# Mutating a nanobody against a Gordonia YbaB/EbfC protein

The target is a YbaB/EbfC family nucleoid-associated protein from Gordonia: MTESFDPQQLQHRLLAMQEEIMAAELSGSSPGGEVAVTGDGVGRVSAVRIDPALDRDDLGRLQDLIVAALDDLADRREALAAAKTSALSGGFAAPTFDFGDDAAVPRTSDGLIDLG

The starting nanobody, numbered sequentially along its chain: QVQLQESGGGLVQPGGSLRLSCAASGSVSSIRRMGWYRQVPGKERELVATIYRFDPTLFADSARGRFTISRGNAKNTVYLQMNNLKPEDTAVYYCWSKSITIFAETTWGQGTQVTVSS

This is the structural model for those sequences.
């Protein structure tokens, strides 16, 4: 028997999901670890760490490493959102980011919300 | 675990071209990004390129305009096309990948030597 829809229960679960995302602490880094950035699940950055051994005269390299760290943080926010959306849909597994997948945003099997 | 295997390095004359490839195997379904670093002897590693899905980004001022990163026909392979090579491009080129698992450390290949000399 499929679980019946309950609008108030759905609203509470959506609010709880939003609070978990906002409270999340995520960290992204350049592939070599030279720069790390910390942020939350909604895109606020709260800290930047730069390896003090980096050559301060090579601003272009530092800028590139910062972009790479921010990309990693964005990837982790995307994965968090997918995992939370999956949990709301009754445990649908987090989407696989098969490198070459055409999806720009993880999609649920039935659209926005599936209360099973 | 993800494993990365580079190939395509070698000796080339200035102005020449090489295509590096990096094949990923193992737990590839969790890979979010792949890319290339290079290490010139005696210097720190330098980020060269990344690719997310089909969206490439080139780093290092010398790589912009001369290098292209792309996906191979196999989903698990990336290429670095290097054109108009110069002696300063001489380095060991390392493939890397990042995944979203709880062990989200960077995975590195063994490296492939590129030497540009006359």
């Amino acid at each position: 028997m499929t679980e019946s829809f309950d609008p108030q229960q759905l609203q509470h679960r959506l609010l709880a999901m939003q609070e978990e995302i906002m409270a999340a602490e995520l960290s992204g880094s350049s592939p070599g670890g030279e720069v790390a950035v910390t942020g939350d699940g909604v895109g606020r950055v709260s800290a930047v760490r730069i390896d003090p051994a980096l050559d301060r005269d090579d601003l272009g390299r530092l800028q590139d490493l910062i972009v790479a760290a921010l990309d990693d943080l964005a990837d982790r926010r995307e994965a968090l959102a997918a995992a939370k959306t999956s949990a709301l849909s009754g445990g649908f597994a987090a989407p696989t980011f098969d490198f070459g997948d055409d999806a720009a945003v993880p999609r649920t099997s039935d659209g926005l919300i599936d209360l099973g | 675990q993800v494993q990365l295997q580079e190939s395509g390095g070698g000796l080339v004359q200035p102005g020449g071209s090489l295509r590096l490839s990096c094949a990923a195997s193992g737990s590839v379904s969790s890979i979010r990004r792949m890319g290339w670093y290079r290490q010139v002897p005696g210097k720190e590693r330098e980020l060269v390129a990344t690719i997310y899905r089909f969206d490439p980004t080139l780093f290092a001022d010398s790589a912009r305009g001369r290098f292209t990163i792309s996906r191979g026909n196999a989903k698990n392979t990336v290429y670095l096309q290097m054109n108009n090579l110069k002696p300063e491009d001489t380095a060991v080129y390392y493939c890397w990948s990042k995944s979203i698992t709880i062990f989200a450390e960077t995975t590195w290949g063994q490296g492939t030597q590129v030497t540009v000399s006359s």

All structures and effects described here are unverified computational predictions, not measurements.

## Round 1: Arg33→Ala + Tyr52→Phe

Arg33→Ala + Tyr52→Phe was predicted to impair binding severely, and the starting design remained the incumbent. In CDR1, Arg33 had formed salt bridges with the target's Asp71 and Asp75, while Tyr52 in CDR2 had packed against Asp75 and hydrogen-bonded to Glu78. The variant could not be placed reliably. Removing both a positive charge and a hydroxyl probably left this acidic helix short of partners.

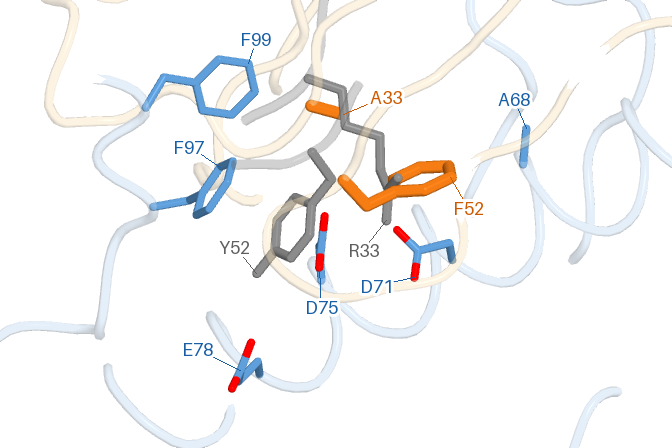
Arg33→Ala + Tyr52→Phe near the target's Asp71, Asp75 and Glu78, with old side chains in gray, new ones in orange and target residues in blue. The close-ups each come from a single predicted structure, whose polar contacts are dashed; some don't hold up in repeat predictions, and the text doesn't count them.

## Round 2: Lys98→Arg + Thr101→Ser

Lys98→Arg + Thr101→Ser, both in CDR3, was predicted to improve binding and became the incumbent. Arg98 kept lysine's salt bridge to the target's Asp72 and hydrogen bonds to Ser29, and also reached the backbone of Ser30. Arginine's broad guanidinium group is well suited to such bridging. Ser101 only grazed the target, but the pose shifted and the binder's Ile102 settled against the target's Leu26 and Arg76. Either mutation could have contributed.

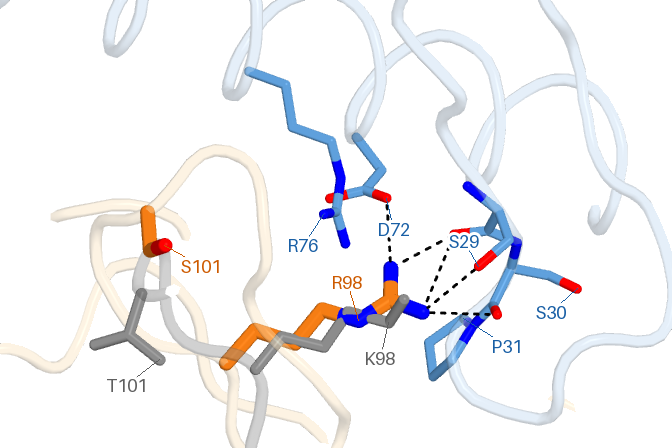
Lys98→Arg + Thr101→Ser beside the target's Ser29, Ser30, Asp72 and Arg76.

## Round 3: Ile102→Met

Ile102→Met scored about level with the incumbent and was not kept. Like isoleucine, methionine lay against the target's Leu26, Ala79 and Leu80 and hydrogen-bonded to Arg76 through its backbone, though it no longer packed on Arg76. This hydrophobic patch seemed to accept either shape.

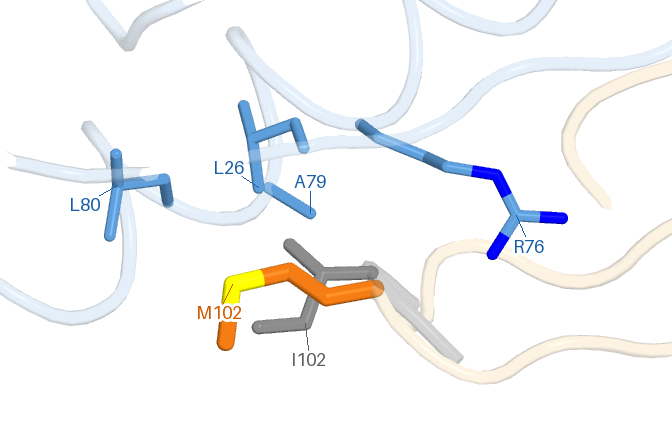
Ile102→Met among the target's Leu26, Arg76, Ala79 and Leu80.

## Round 4: Asp55→Asn + Arg98→Lys

Asp55→Asn + Arg98→Lys was predicted to bind worse than the incumbent. Position 55 in CDR2 had no stable contact in either form. Lys98 held the salt bridge to the target's Asp72 but lost the hydrogen bonds to Ser29 and Ser30, and the binder's Ile102 slipped off Leu26. Charge alone appeared insufficient at position 98, although the second mutation clouded the comparison.

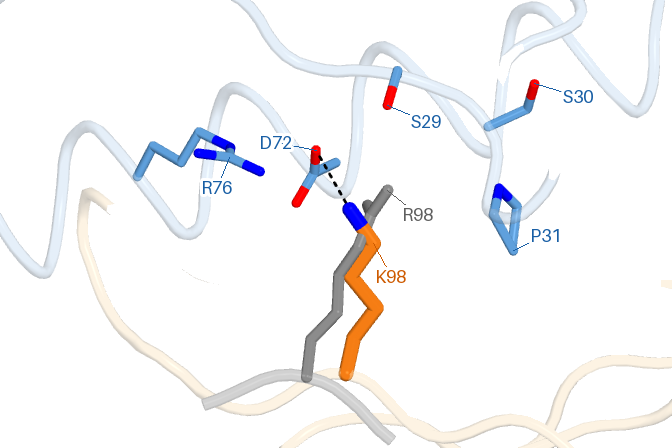
Arg98→Lys near the target's Ser29, Ser30 and Asp72.

## Round 5: Arg33→His + Ser101→Arg

Arg33→His + Ser101→Arg was predicted to diminish binding and was discarded. Histidine, shorter and mostly uncharged, still touched the target's Asp71 but replaced the salt bridge to Asp75 with a hydrogen bond. Arg101, like serine, merely brushed the target's Arg76 and Ala79, bringing a positive charge near another. The binder's Arg32 picked up a salt bridge to Asp75, apparently without making up the difference.

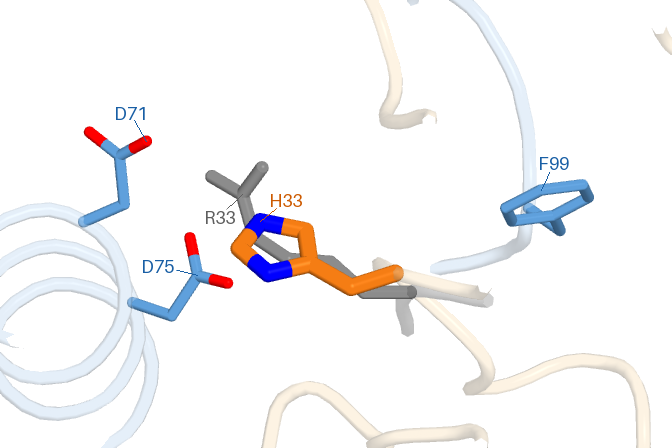
Arg33→His beside the target's Asp71 and Asp75.

## Round 6: Ser29→Gly + Phe103→Tyr

Ser29→Gly + Phe103→Tyr was predicted to leave binding essentially unchanged, so the incumbent stayed. The binder's position 29, in CDR1, made no lasting contact before or after, and either aromatic ring at CDR3 position 103 only skimmed the target's Arg76. Both sites seemed too peripheral for these modest changes to matter.

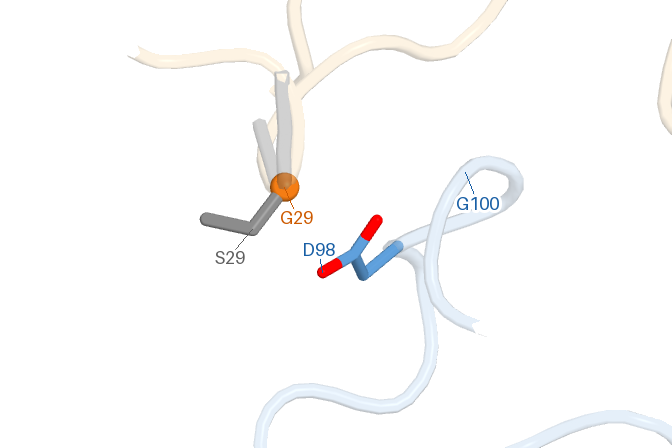
The binder's Ser29→Gly, with the target's Asp98 and Gly100.

## Round 7: Phe54→Asp + Arg98→Lys

Phe54→Asp + Arg98→Lys scored below the incumbent. In CDR2, Phe54 had rested on the target's Pro106, a nonpolar contact that aspartate did not replace. Lys98 retained the salt bridge to Asp72 and a hydrogen bond to the target's Ser29 backbone, but lost those to the Ser29 side chain and Ser30. This again suggested a preference for arginine, though losing the phenyl ring may also have mattered.

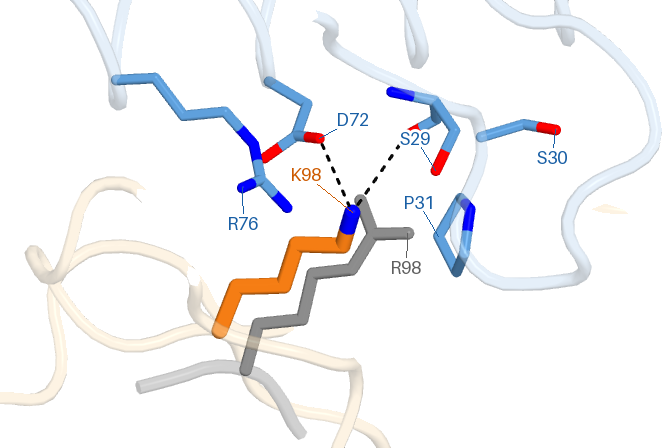
Arg98→Lys with the target's Ser29, Ser30, Pro31 and Asp72.

## Round 8: Ser29→Tyr + Trp96→Tyr

Ser29→Tyr + Trp96→Tyr was predicted to destabilize the complex markedly and was dropped. The binder's Tyr29 gained packing and a backbone hydrogen bond with the target's Thr96. At the base of CDR3, Tyr96 still lay on the target's Pro31, with a smaller ring than tryptophan's. The pose moved, and the binder's Glu44 lost its salt bridge to the target's Arg61. With contacts both gained and lost, the size of the decline had no clear explanation.

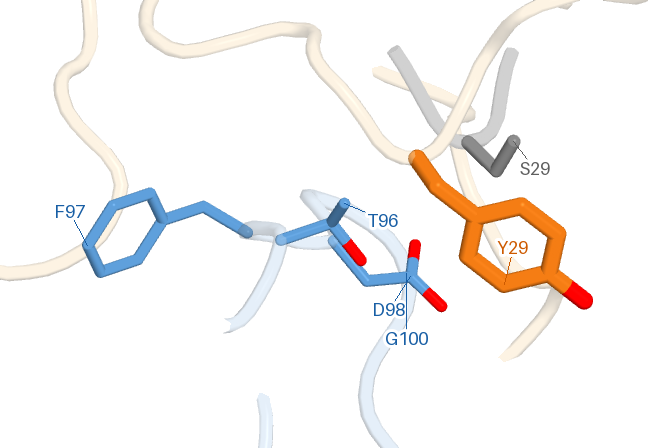
The binder's Ser29→Tyr near the target's Thr96 and Phe97.

## Round 9: Ser29→Asn + Arg33→Phe

Ser29→Asn + Arg33→Phe was predicted to bind far worse than the incumbent. No dependable pose emerged. The binder's Ser29 had lacked a regular partner, whereas Arg33 had packed on the target's Asp71 and paired with Asp75. A phenyl ring offers these carboxylates neither positive charge nor a conventional hydrogen bond, making it the likelier cause.

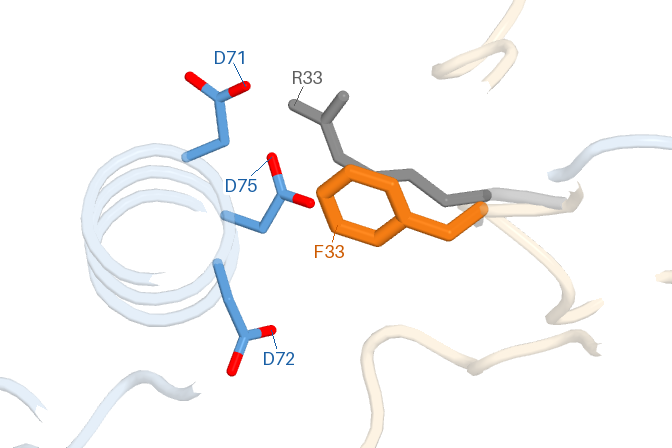
Arg33→Phe, with the variant laid onto the earlier design's pose, near the target's Asp71, Asp72 and Asp75.

## Round 10: Arg53→Lys + Ile100→Leu

Arg53→Lys + Ile100→Leu was predicted to boost binding, and the pair was carried forward. In CDR2, Arg53 had only glanced off the target's Phe97, and lysine made no sustained contact. In CDR3, Ile100 had not been consistently engaged, but leucine packed against Asp75 and Ala79 of the target helix, perhaps because it branches farther from the backbone.

The pose also shifted: the binder's Arg32 gained a salt bridge to Asp75 and its Leu47 met the target's Leu65, while its Glu44 left the target's Arg61. Leucine was a plausible source of the gain, but was never tested alone.

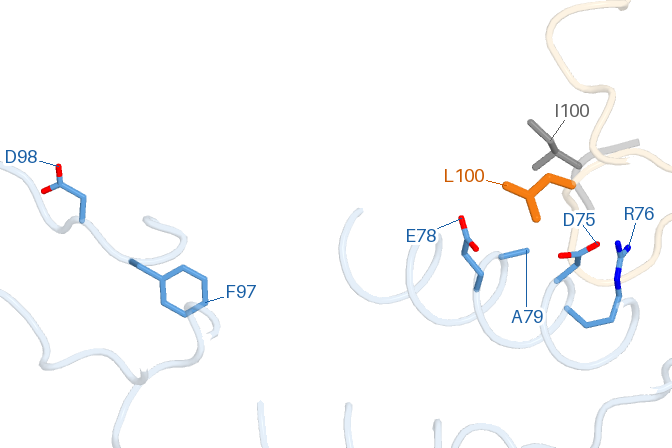
Ile100→Leu beside the target's Asp75, Glu78 and Ala79.

## Round 11: Leu100→Phe + Ser101→Pro

Leu100→Phe + Ser101→Pro was predicted to impair binding relative to the new incumbent. Phenylalanine kept contact with the target's Ala79 but not Asp75. The backbone hydrogen bonds from the binder's Ser99 and Ser101 to the target's Arg76 disappeared, and Ile102 lifted off the target's Ala79 and Leu80. A bulky ring next to a rigid proline may have distorted CDR3.

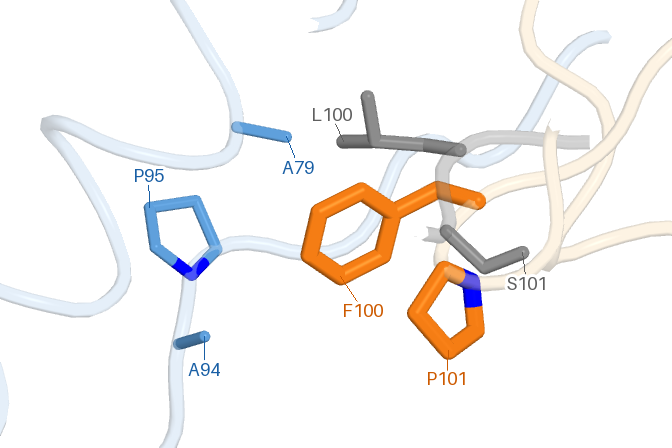
Leu100→Phe + Ser101→Pro, with the old binder laid onto the new pose, near the target's Ala79, Ala94 and Pro95.

## Round 12: Ser101→Pro + Thr106→Phe

Ser101→Pro + Thr106→Phe scored far below the incumbent. Pro101 again lacked serine's backbone hydrogen bond to the target's Arg76. Late in CDR3, Thr106 had packed on the target's Pro31 and hydrogen-bonded to its backbone. Phenylalanine spread across the target's Ser29, Ser30 and Pro31 but had no hydroxyl to offer. Broader packing seemed a poor exchange for that polar contact, though the proline may have shared responsibility.

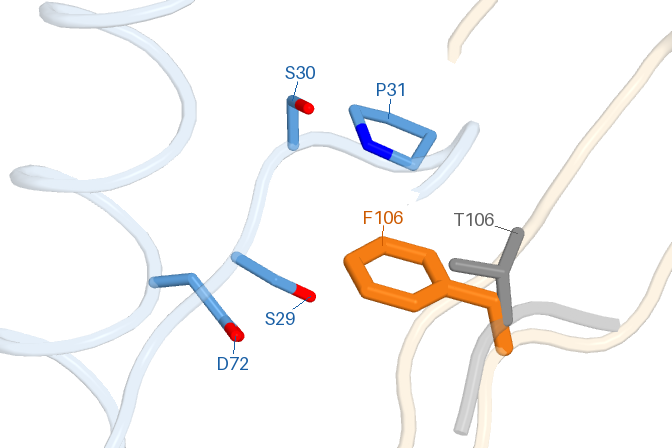
Thr106→Phe, with the old binder laid onto the new pose, beside the target's Ser29, Ser30 and Pro31.

## Round 13: Ile102→Met

Ile102→Met, now on the updated incumbent, was predicted to bind about equally well and was not adopted. Methionine preserved the packing on the target's Ala79 and Leu80. Backbone hydrogen bonds to the target's Arg76 moved from binder positions 99 and 101 to 102 and 104, suggesting that CDR3 could hold this arginine in more than one way.

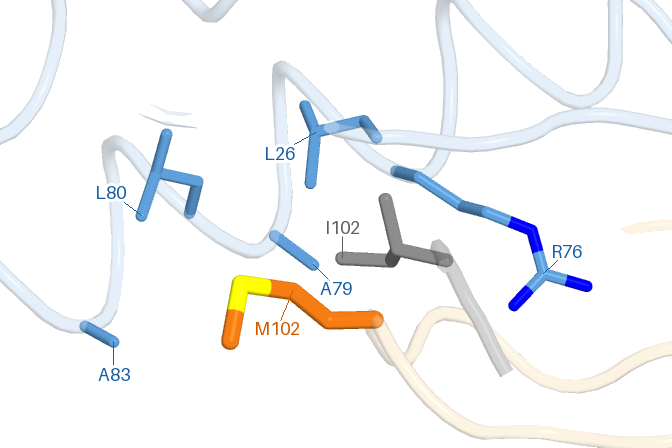
Ile102→Met near the target's Arg76, Ala79 and Leu80.

## Round 14: Leu58→Ala

Leu58→Ala had little predicted effect on binding, and the incumbent stood. This CDR2 leucine had leaned on the target's Asp64, a contact that alanine gave up. A hydrophobic side chain against a charged one had probably contributed little.

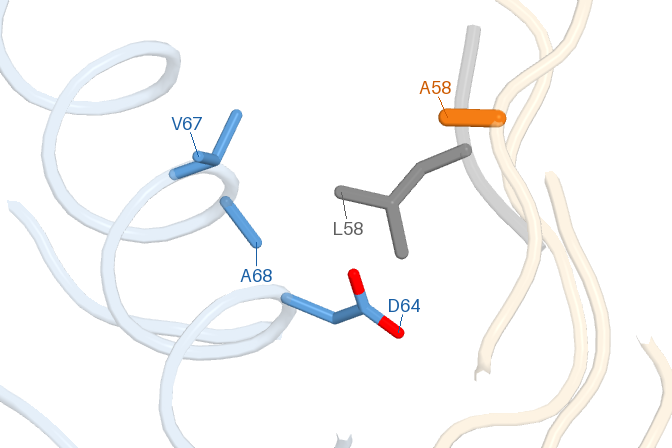
Leu58→Ala beside the target's Asp64, Val67 and Ala68.

## Round 15: Ser101→Tyr

Ser101→Tyr was predicted to destabilize the complex and was set aside. Tyrosine made only marginal contact with the target's Arg76 and Ala79. The binder's positions 99 and 101 lost their backbone hydrogen bonds to Arg76, and Leu100 came away from Asp75. Despite new polar contacts elsewhere, the large ring seemed to unsettle CDR3 without finding a surface of its own.

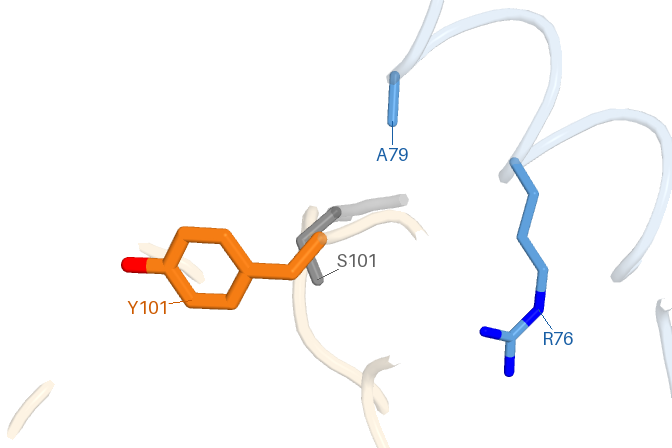
Ser101→Tyr near the target's Arg76 and Ala79.

## Round 16: Trp96→Val

Trp96→Val was predicted to diminish binding drastically, leaving the incumbent in place. Tryptophan had packed against the target's Pro31, and with valine no credible pose was found. Prolines stack well on broad aromatic faces, which valine lacks. Together with the earlier tyrosine variant, this suggested that the full indole ring mattered, whether for that contact or for supporting CDR3.

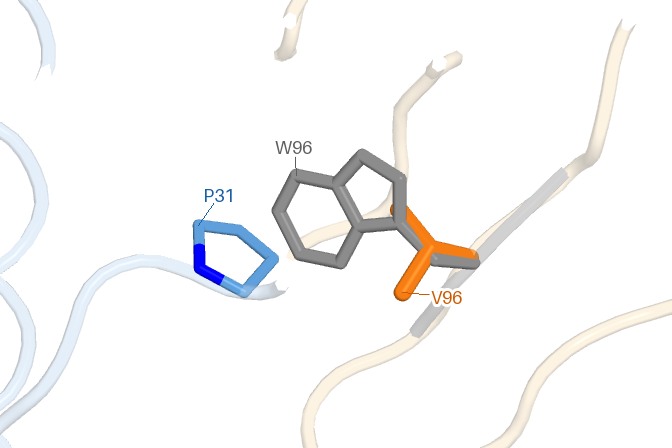
Trp96→Val, with the variant laid onto the earlier design's pose, beside the target's Pro31.

## Round 17: Leu100→Met + Ala104→Val

Leu100→Met + Ala104→Val was predicted to bind much worse and was not retained. Methionine stayed on the target's Ala79 but traded Asp75 for Phe97. At CDR3 position 104, valine, like alanine, scarcely reached the target's Arg76, and the backbone hydrogen bonds to it from binder positions 99 and 101 were lost. Either the longer methionine or the branched valine could have displaced the loop.

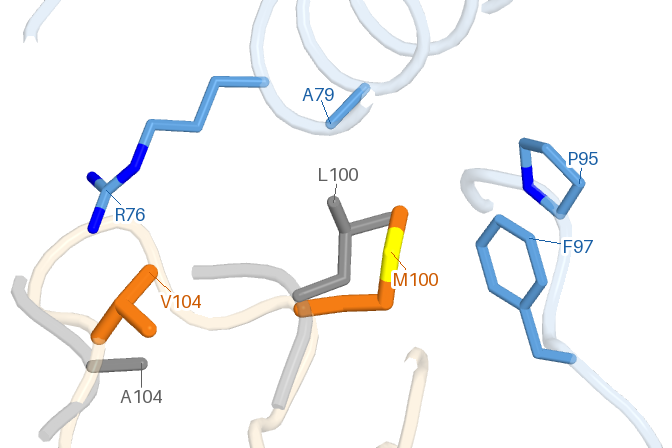
Leu100→Met + Ala104→Val, with the old binder laid onto the new pose, near the target's Arg76, Ala79 and Phe97.

## Round 18: Ala104→Gly

Ala104→Gly scored above the incumbent and replaced it. Where alanine had hardly met the target's Arg76, glycine hydrogen-bonded to it through the backbone. The binder's Ile102 did likewise, while Ser99 and Ser101 let go. A similar exchange had brought no gain in round 13, so these bonds alone did not explain the result. Glycine's flexibility may have let the loop adopt this arrangement with less strain.

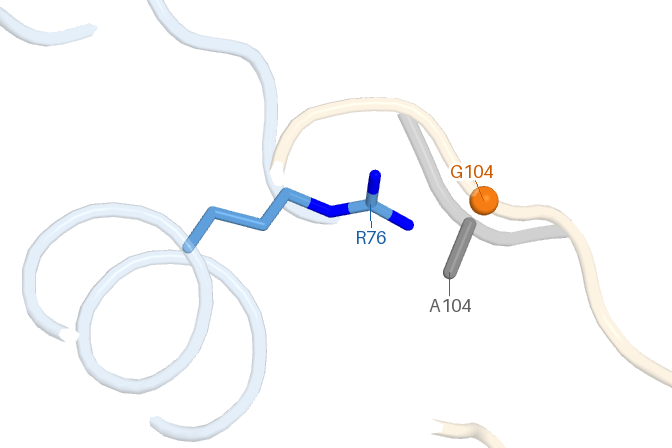
Ala104→Gly, with the old binder laid onto the new pose, beside the target's Arg76.

## The final design

The best design carried Arg53→Lys + Lys98→Arg + Ile100→Leu + Thr101→Ser + Ala104→Gly. It was predicted to bind far better than the start, with moderate confidence in the modelled interface.

Its sequence: QVQLQESGGGLVQPGGSLRLSCAASGSVSSIRRMGWYRQVPGKERELVATIYKFDPTLFADSARGRFTISRGNAKNTVYLQMNNLKPEDTAVYYCWSRSLSIFGETTWGQGTQVTVSS

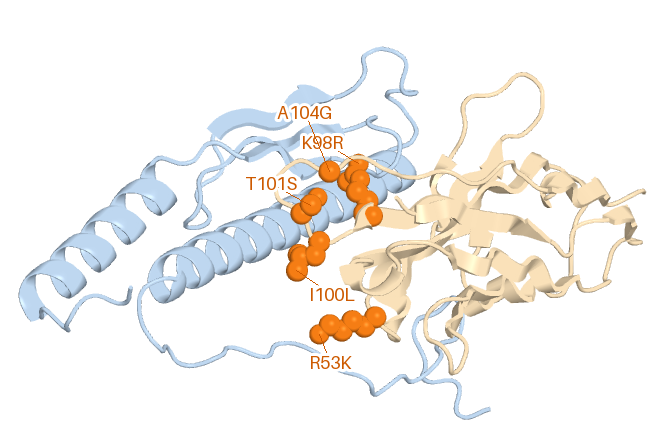
The whole final complex, with the target in pale blue, the binder in pale orange and side chains that differ from the start as orange spheres.

## What this target wants from a binder

The predictions favored positive charge facing the target's acidic helix. The binder's Arg32 and Arg33 together engaged Asp71, Asp75 and Glu78, while Arg98 linked Asp72 to the target's Ser29 and Ser30. Every variant that replaced Arg33 or restored Lys98 scored lower, though each carried a second mutation.

Around the target's Pro31, they favored a broad aromatic at binder position 96, with Trp96 the best of those tried, and a small hydrogen-bonding side chain such as Thr106. The framework's Tyr37 and Trp108 also covered this loop, but were never varied.

Near the target's Ala79 and Leu80, the preferred CDR3 had leucine at 100 and isoleucine or methionine at 102. Small residues, serine at 101 and glycine at 104, appeared to help its backbone approach the target's Arg76.

The predictions argued against removing the charge at binder position 33, shrinking Trp96, placing bulk or proline at 101 and, less certainly, enlarging 104 or 106.